The binder in this study, a nanobody, covered part of a DUF4183 domain-containing protein from Paenibacillus. The surface consisted of short stretches of strand and their neighboring loops, including an arginine-rich tail at the C-terminus. All structures and outcomes came from computer modelling, and none was checked by experiment.

Target sequence: MVGGVIHIRARASLDLTSCKPEKKKKRKSTKAEYVSKTCFFYAISDGDKRCYTEADRTKGYGVQSIPDPETVTFTQVFINGVLQPSTLYRINKGEIIIISKDVPDKGVPIIVQSIRIYKRRLGRG

Starting nanobody sequence: QVQLVESGGALVQPGGSLRLSCAASGFPISEYDSRWYRQAPGKEREWVAGMDEETLETSYEDSVKGRFTISRDDARNTVYLQMNSLKPEDTAVYYCNVEGFFEYWGQGTQVTVSS

Co-folded model of the target and the binder:
């Protein structure tokens, strides 16, 4: 059940104060603004394992890591495409531990998305 | 595994030129904003030049405008600082910095401008 996984690499400036999507054709300001950068980790559940390290990554999707959560703005975990409450897992640098009652079924994708939001330094840079 | 390594620092006479290199390994330099900083003895580190990773727009500190040029070679995974018309006040340790999802610093390379 692994066909169709898409390489996702987000390089976007976002209006995080609005529920409206940004329109594609509007002119964007070149002034200093916030920048959003995203890092991904992809793994497939074996049906038993709870601890996944960067060595468990699904190969073929470029550079992947699980950053120290203290160095990013926030982290989201998706299991079978469903966003997980943070009480169901623990993240440390280089690893994710599944602490829910049940482990994900064999073949289920596990995605860790780490997001860093920061203000552009030195103006336009 | 991830490294930024500066090179090219040297002793040079006033009015001379140097090109500093900042070679990245373990990640593609093109995904990061690139910057040069310098620190003279007894002074705080100061920003010198920057380049936006996507647009390639460059910016410079006032005292180096027209003399210094930041550039990037994606095939060599390297950022450069071309320094022309060097002055004694340009004497410093020069640091490469890149910022994207992560932020990395080089160890610095010494530039000395002296007659």
């Amino acid at each position: 059940m692994v066909g169709g996984v898409i390489h996702i690499r987000a390089r976007a400036s976002l209006d995080l104060t609005s529920c409206k999507p940004e329109k594609k054709k509007k002119r964007k300001s070149t002034k200093a603004e916030y920048v959003s950068k995203t890092c991904f980790f992809y793994a497939i559940s074996d049906g038993d394992k709870r601890c996944y390290t960067e060595a468990d990554r699904t190969k073929g999707y470029g550079v992947q890591s699980i950053p120290d959560p203290e160095t990013v703005t926030f982290t989201q975990v998706f299991i079978n495409g469903v966003l997980q409450p943070s009480t169901l897992y623990r993240i440390n640098k280089g690893e994710i531990i599944i602490i829910s009652k049940d482990v994900p079924d064999k073949g289920v994708p596990i995605i860790v998305q780490s997001i860093r939001i920061y203000k552009r330094r030195l103006g336009r840079g | 595994q991830v490294q930024l390594v500066e090179s090219g620092g040297a002793l040079v006479q006033p009015g001379g030129s140097l090109r500093l290199s900042c070679a990245a390994s373990g990640f593609p330099i093109s995904e990061y904003d690139s910057r040069w900083y310098r620190q003279a003895p007894g002074k705080e580190r100061e920003w010198v030049a920057g380049m936006d990773e996507e647009t390639l727009e460059t910016s410079y500190e006032d005292s180096v405008k027209g003399r210094f040029t930041i550039s990037r070679d994606d095939a060599r995974n390297t950022v450069y600082l071309q320094m022309n018309s060097l002055k004694p006040e340009d004497t410093a340790v020069y640091y490469c910095n890149v910022e994207g999802f992560f932020e990395y610093w080089g160890q610095g390379t010494q530039v000395t401008v002296s007659s």

Residues are numbered sequentially along each chain, not by an antibody scheme. Every change was made in the nanobody, and each trial was compared with the parent sequence, meaning the best design up to that point.

Trial 1 combined E57→P in CDR2 with E99→M and G100→P in CDR3. E57 had no persistent contact, E99 formed salt bridges with target R116 and R121, and G100 made a backbone hydrogen bond to target R116. The calculation disfavored the variant, which was dropped. It had no reliable pose. Methionine cannot form salt bridges and proline lacks a backbone NH, so either could have contributed.

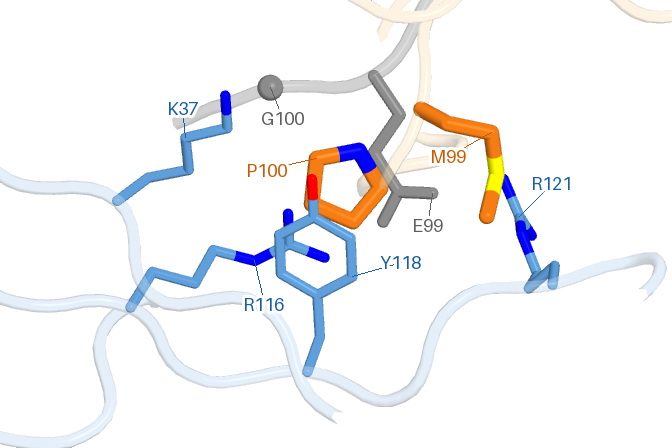
G100→P and E99→M laid onto the parent pose near target R116, Y118 and R121, with old side chains in gray, new ones in orange and target residues in blue. Only one of the repeated predictions is pictured each time, with dashes for its possible hydrogen bonds; only those that persist from model to model count as bonds in the text.

Trial 2 paired D52→S, at a CDR2 residue salt-bridged to target R120, with G100→A, at the glycine bonded to target R116. The pair was predicted to destabilize the complex and was not kept. The model could not place the binder with confidence, leaving the two effects unresolved.

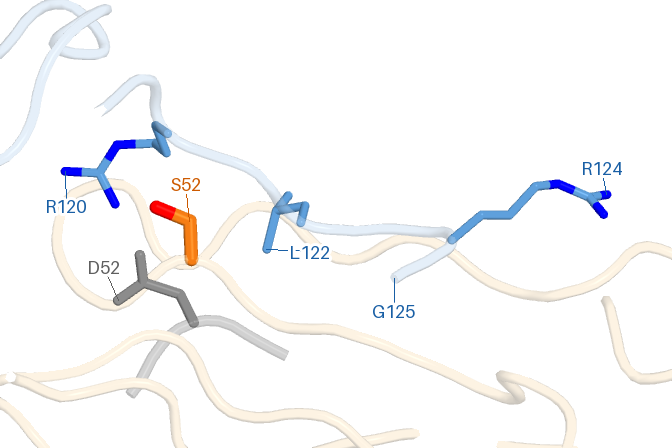
D52→S with target R120, L122 and R124.

Trial 3 made the single change F101→M in CDR3, where the ring lay against target K37, T38, C39, P67, V72, S114, I115 and R116. It was favored by the calculation and entered the parent sequence. Methionine kept the strand contacts but no longer reached target P67 or V72. The contacts alone did not explain the gain, although a flexible chain may have fitted the strands more easily.

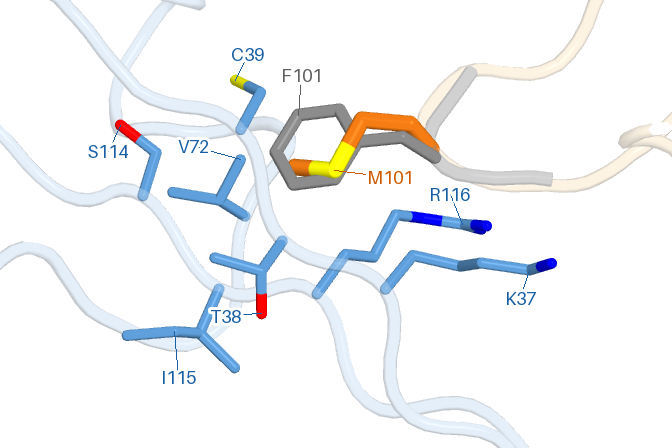
F101→M with target K37, T38, C39, S114 and R116.

In trial 4, E57→Y and N97→Q accompanied G100→V. E57 had no lasting partner, N97 in CDR3 only grazed target R121, and G100 bonded to target R116. The set was strongly disfavored and discarded. No dependable pose emerged; a branched side chain at 100 may have strained the loop, but it was not tested alone.

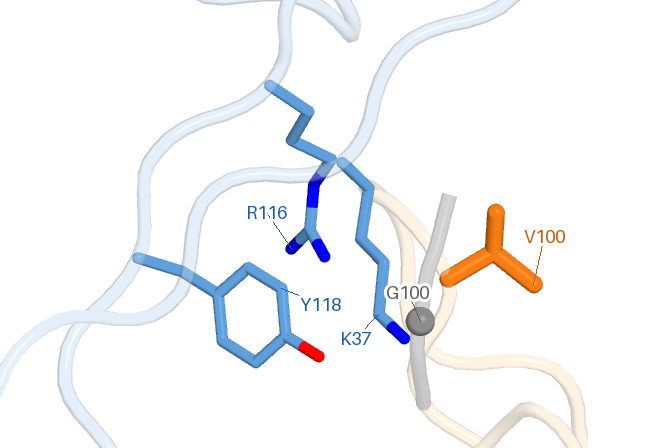
G100→V laid onto the parent pose near target K37, R116 and Y118.

Trial 5 introduced R35→K, N97→S and M101→Q. R35 in CDR1 rested on target R121 despite their like charges, N97 brushed the same arginine, and M101 lay on the target strands. A large destabilization was predicted, and the parent sequence stood. The binder's position became uncertain, possibly in part because polar glutamine replaced a hydrophobic packing residue.

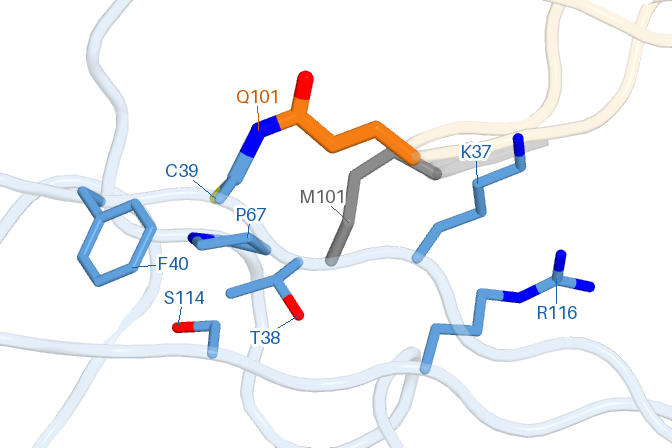
M101→Q with target K37, T38, C39 and S114.

Trial 6 tested G100→D alone, at the backbone hydrogen bond to target R116. The calculation strongly disfavored it, and glycine was retained. Even with target arginines nearby, the acid yielded no credible pose, suggesting that space or backbone geometry mattered more here than charge.

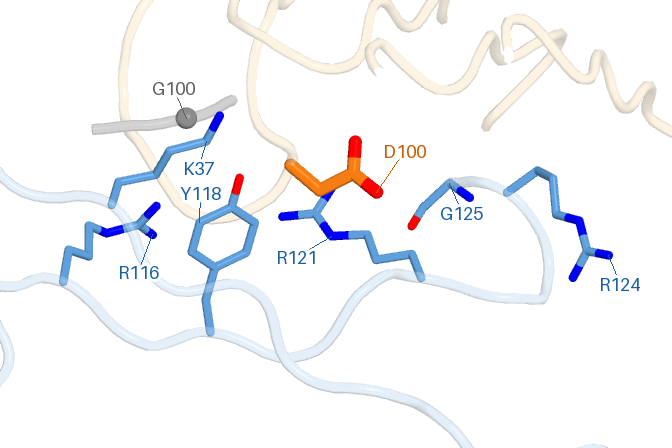
G100→D laid onto the parent pose near target K37, R116 and R121.

Trial 7 combined R35→F, at the arginine lying on target R121, with S59→D, at a CDR2 serine that skimmed target R124. Together they were predicted to stabilize the complex, and both were carried forward. F35 still packed on target R121, and D59 lay against target L122 and G123. Binder N97 gained a hydrogen bond to target R121 and binder E99 packed on it, while M101 lost touch with target I115. Relief of charge repulsion at 35 was a plausible cause, though neither change was isolated.

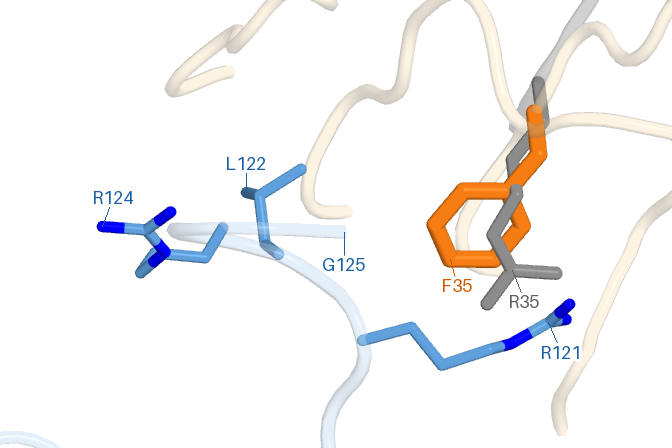
R35→F with target R121, L122 and R124.

Trial 8 made the change G100→R, again at the backbone link to target R116. It was predicted to destabilize the complex greatly and was set aside. No reliable pose was found. Since both an acid and a base had failed here as single changes, having a side chain at all was the likelier problem.

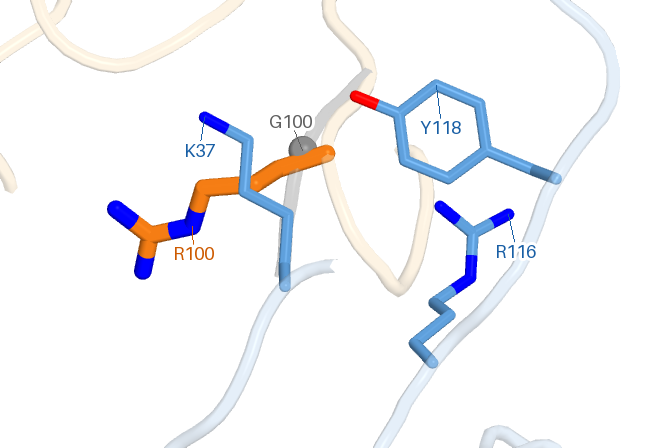
G100→R laid onto the parent pose near target K37, R116 and Y118.

Trial 9 tested D52→V. In the current parent sequence, D52 formed salt bridges with target K31 and R120 and touched target L122. The calculation favored valine, which was adopted. It packed on target R120 and L122, while binder D33 took up a salt bridge to target R120 and binder E31 gained a backbone hydrogen bond to target K37. Nonpolar packing seemed to suit this position, with a neighbor supplying the charge pairing.

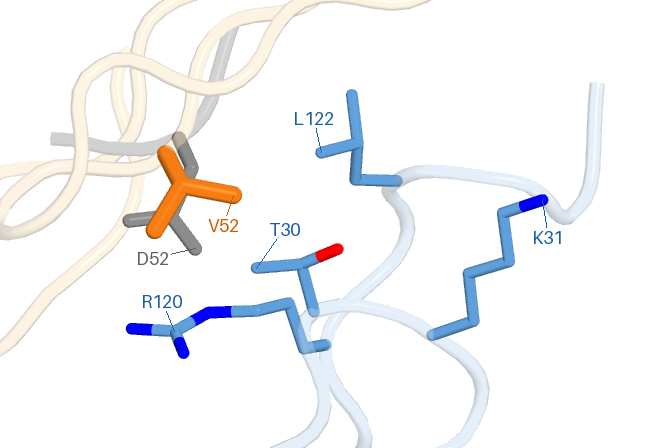
D52→V with target K31, R120 and L122.

Trial 10 reversed a charge with E99→R. The glutamate packed on target R116, Y118 and R121 and paired with both arginines. The change was disfavored and was not retained. R99 made only glancing contact with target R116 and Y118, and binder Y37, N97 and E103 all lost their bonds to target R121. New contacts from binder F35 and W47 to target L122 did not compensate. A positive charge between target arginines probably disrupted the network.

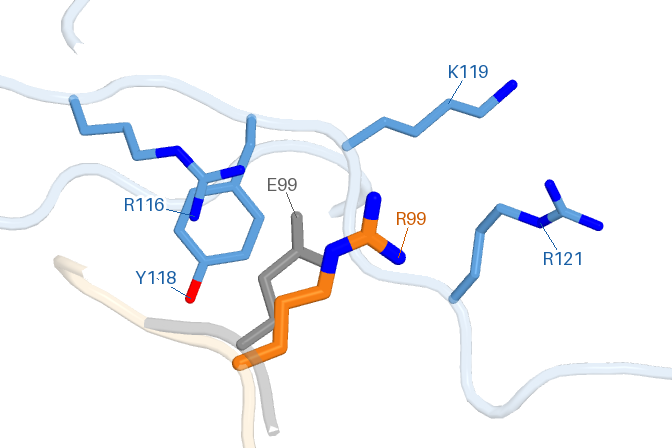
E99→R with target R116, Y118 and R121.

Trial 11 introduced T55→D at a CDR2 position with no consistent target contact. The predicted stability was essentially unchanged, so threonine stayed. Aspartate also found no partner, suggesting that extra negative charge did little unless it could reach a basic residue.

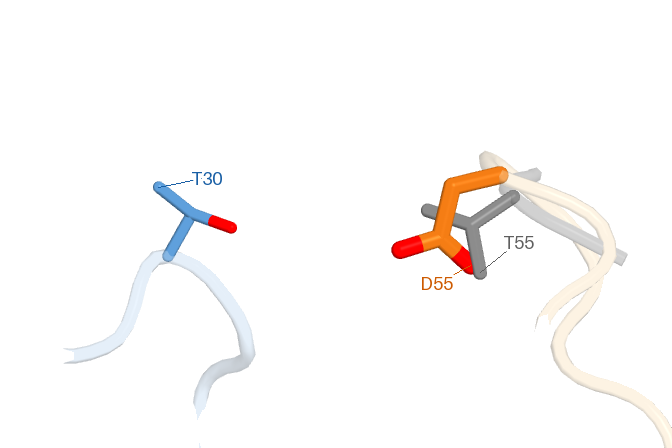
T55→D with target T30.

Trial 12 combined F35→R, T55→D and M101→F. F35 packed on target R121, T55 lay free of the target, and M101 covered target K37, T38, C39 and S114. The combination was predicted to destabilize the complex and was dropped. R35 bonded to the backbone of target R121 but brought like charges together again. F101 regained its wider footprint, while binder E31 lost its bond to target K37. Because T55→D had been neutral alone, the two reversions were the likelier cause.

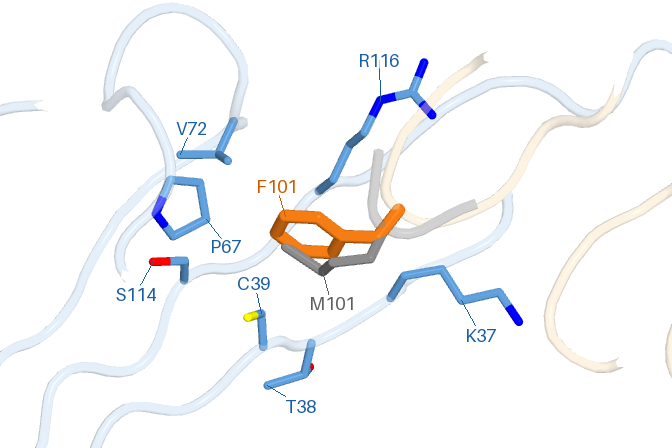
M101→F with target K37, C39, P67, V72 and R116.

Trial 13 paired G50→I, at a CDR2 glycine in marginal contact with target L122, with G100→S, at the bond to target R116. The calculation strongly disfavored the pair, and both glycines remained. The pose was poorly defined. This fitted an intolerance of even small side chains at 100, although crowding by isoleucine could also have contributed.

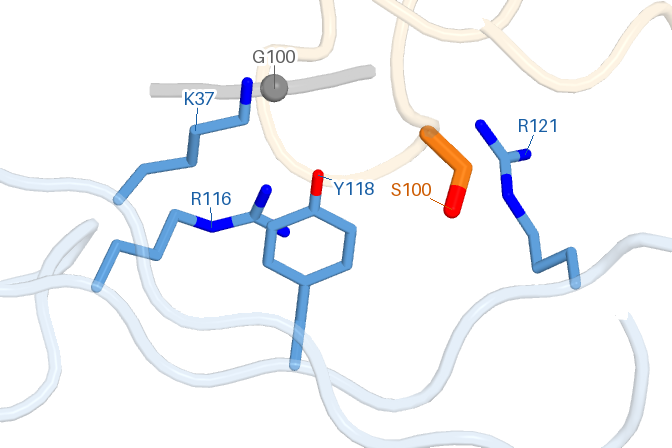
G100→S laid onto the parent pose near target K37, R116 and Y118.

Trial 14 made the change I29→L at a CDR1 residue without steady target contact. It was neither favored nor disfavored, and the parent sequence was kept. Leucine likewise stayed clear of the target, as might be expected for a conservative swap outside the interface.

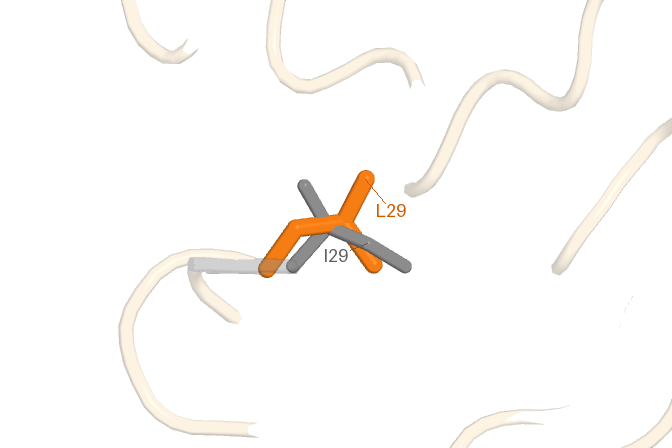
I29→L, with no target residue near enough to be drawn.

Trial 15 combined D33→S and F35→L in CDR1 with G100→V. Binder D33 was salt-bridged to target R120, F35 lay on target R121, and G100 bonded to target R116. The variant was predicted to be far less stable and was discarded. It gave no trustworthy pose. Losing the glycine might have sufficed, so little could be concluded about the CDR1 changes.

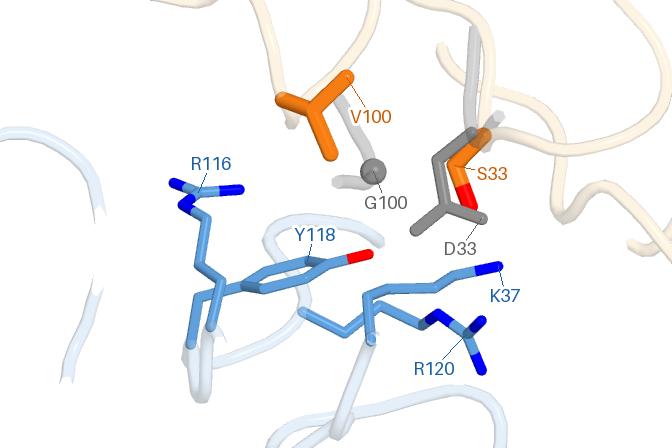
G100→V and D33→S laid onto the parent pose near target R116, Y118 and R120.

Trial 16 introduced S34→G, F35→Y and V52→K. S34 in CDR1 had no regular contact, F35 packed on target R121, and V52 packed on target R120 and L122. The calculation favored the set, which became the parent sequence. G34 remained out of contact, while Y35 kept its packing and, like binder W47, gained a hydrogen bond to the backbone of target R121. K52 preserved valine's contacts and formed a salt bridge with target E33, though it sat near the like charge of target R120, as binder E54 did near target E33. The added polar bonds may have outweighed these repulsions, but no single change could be credited.

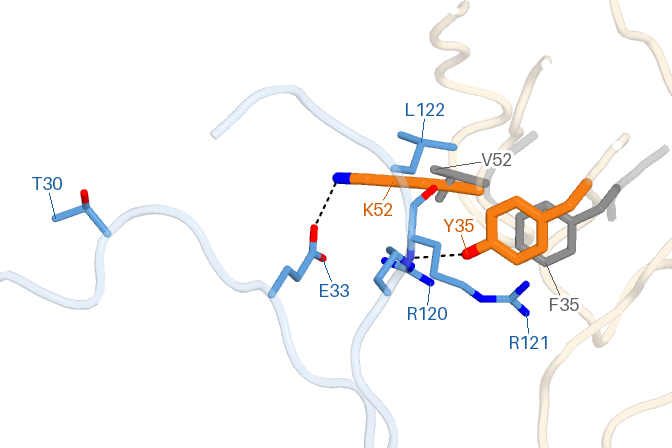
V52→K and F35→Y with target E33, R120, R121 and L122.

Trial 17 combined D33→Y, D59→R and F102→A. Binder D33 paired with target R120, D59 touched target L122 and bonded to the backbone of target G123, and F102 in CDR3 lay on target P67. A large loss of stability was predicted, and none of the changes was kept. The model found no convincing pose, perhaps because two acids facing the basic tail and an aromatic contact were removed at once.

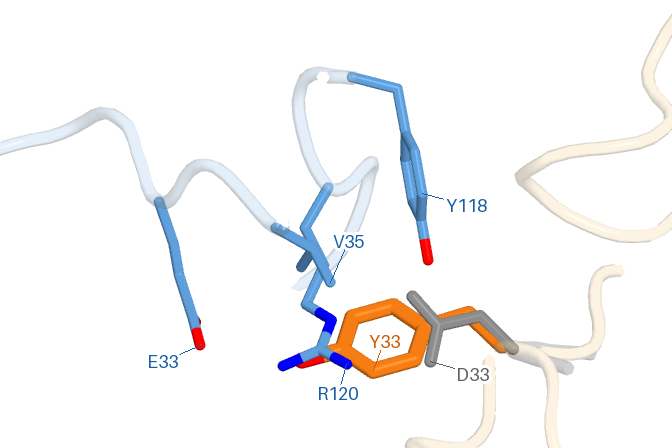
D33→Y laid onto the parent pose near target E33, Y118 and R120.

Trial 18 tested E53→L alone, at a CDR2 glutamate salt-bridged to target K37. It was strongly disfavored, and glutamate was retained. Leucine scarcely reached the lysine, and binder E31 also lost its backbone bond to that residue, although binder W47 gained contact with target R124. The salt bridge appeared to anchor this side of the interface.

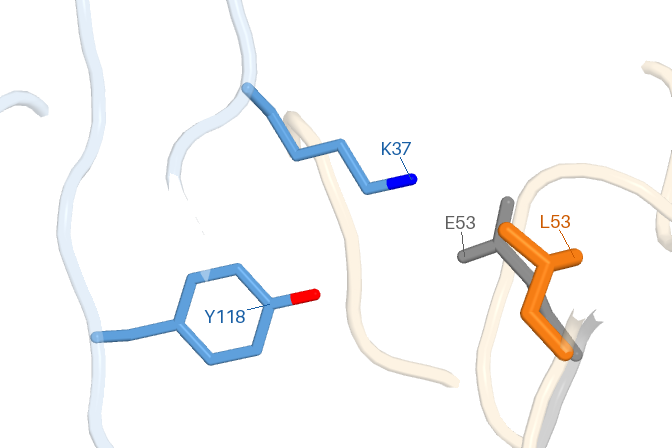
E53→L with target K37 and Y118.

Trial 19 restored three starting residues with Y35→R, K52→D and D59→S. Y35 packed on and bonded to target R121, K52 contacted target E33, R120 and L122, and D59 engaged target L122 and G123. The reversions were predicted to destabilize the complex markedly and were not kept. R35 again faced the like charge of target R121, and S59 only brushed the tail. D52 recovered its salt bridge to target R120, but binder D33 lost its own, and binder Y37 and W47 lost their bonds to target R121. The replaced residues had probably supported a wider network around the tail.

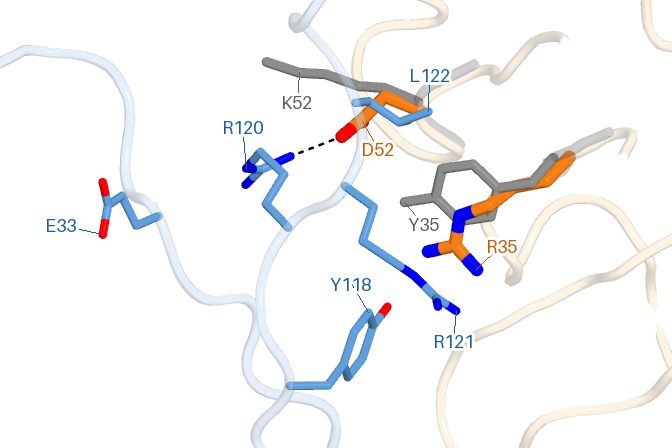
K52→D and Y35→R with target E33, R120, R121 and L122.

The best design overall came from trial 16 and differed from the start by S34→G, R35→Y, D52→K, S59→D and F101→M. The calculation favored it over the start by a wide margin and modelled its interface with confidence.

Final nanobody sequence: QVQLVESGGALVQPGGSLRLSCAASGFPISEYDGYWYRQAPGKEREWVAGMKEETLETDYEDSVKGRFTISRDDARNTVYLQMNSLKPEDTAVYYCNVEGMFEYWGQGTQVTVSS

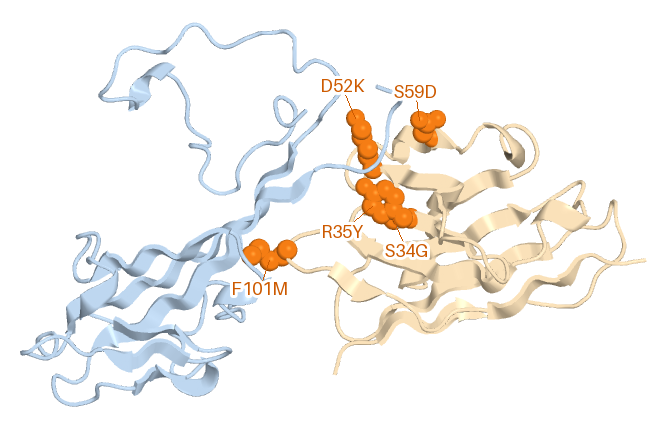
The final complex, with the target in pale blue, the nanobody in pale orange and the side chains that differ from the start as orange spheres.

Overall, the predictions favored a binder that met this basic surface with well-placed acids. The clearest cases were E53, facing target K37, and E99, between target R116 and R121. Binder D33, E54 and E103 also paired with target arginines but were not tested individually. In CDR3, the calculation preferred glycine at 100, with its backbone bonded to target R116, and methionine over phenylalanine at 101, against the target strands.

Along the target's tail, the favored designs had an aromatic residue at binder position 35 to pack on target R121, valine or lysine at 52 to lie on target R120 and L122, and aspartate at 59 beside target L122 and G123. The predictions argued against any side chain at 100, loss of the acid at 53, and positive charge at 99 and probably at 35. The changes tried alone at the noncontacting positions 29 and 55 brought no predicted benefit.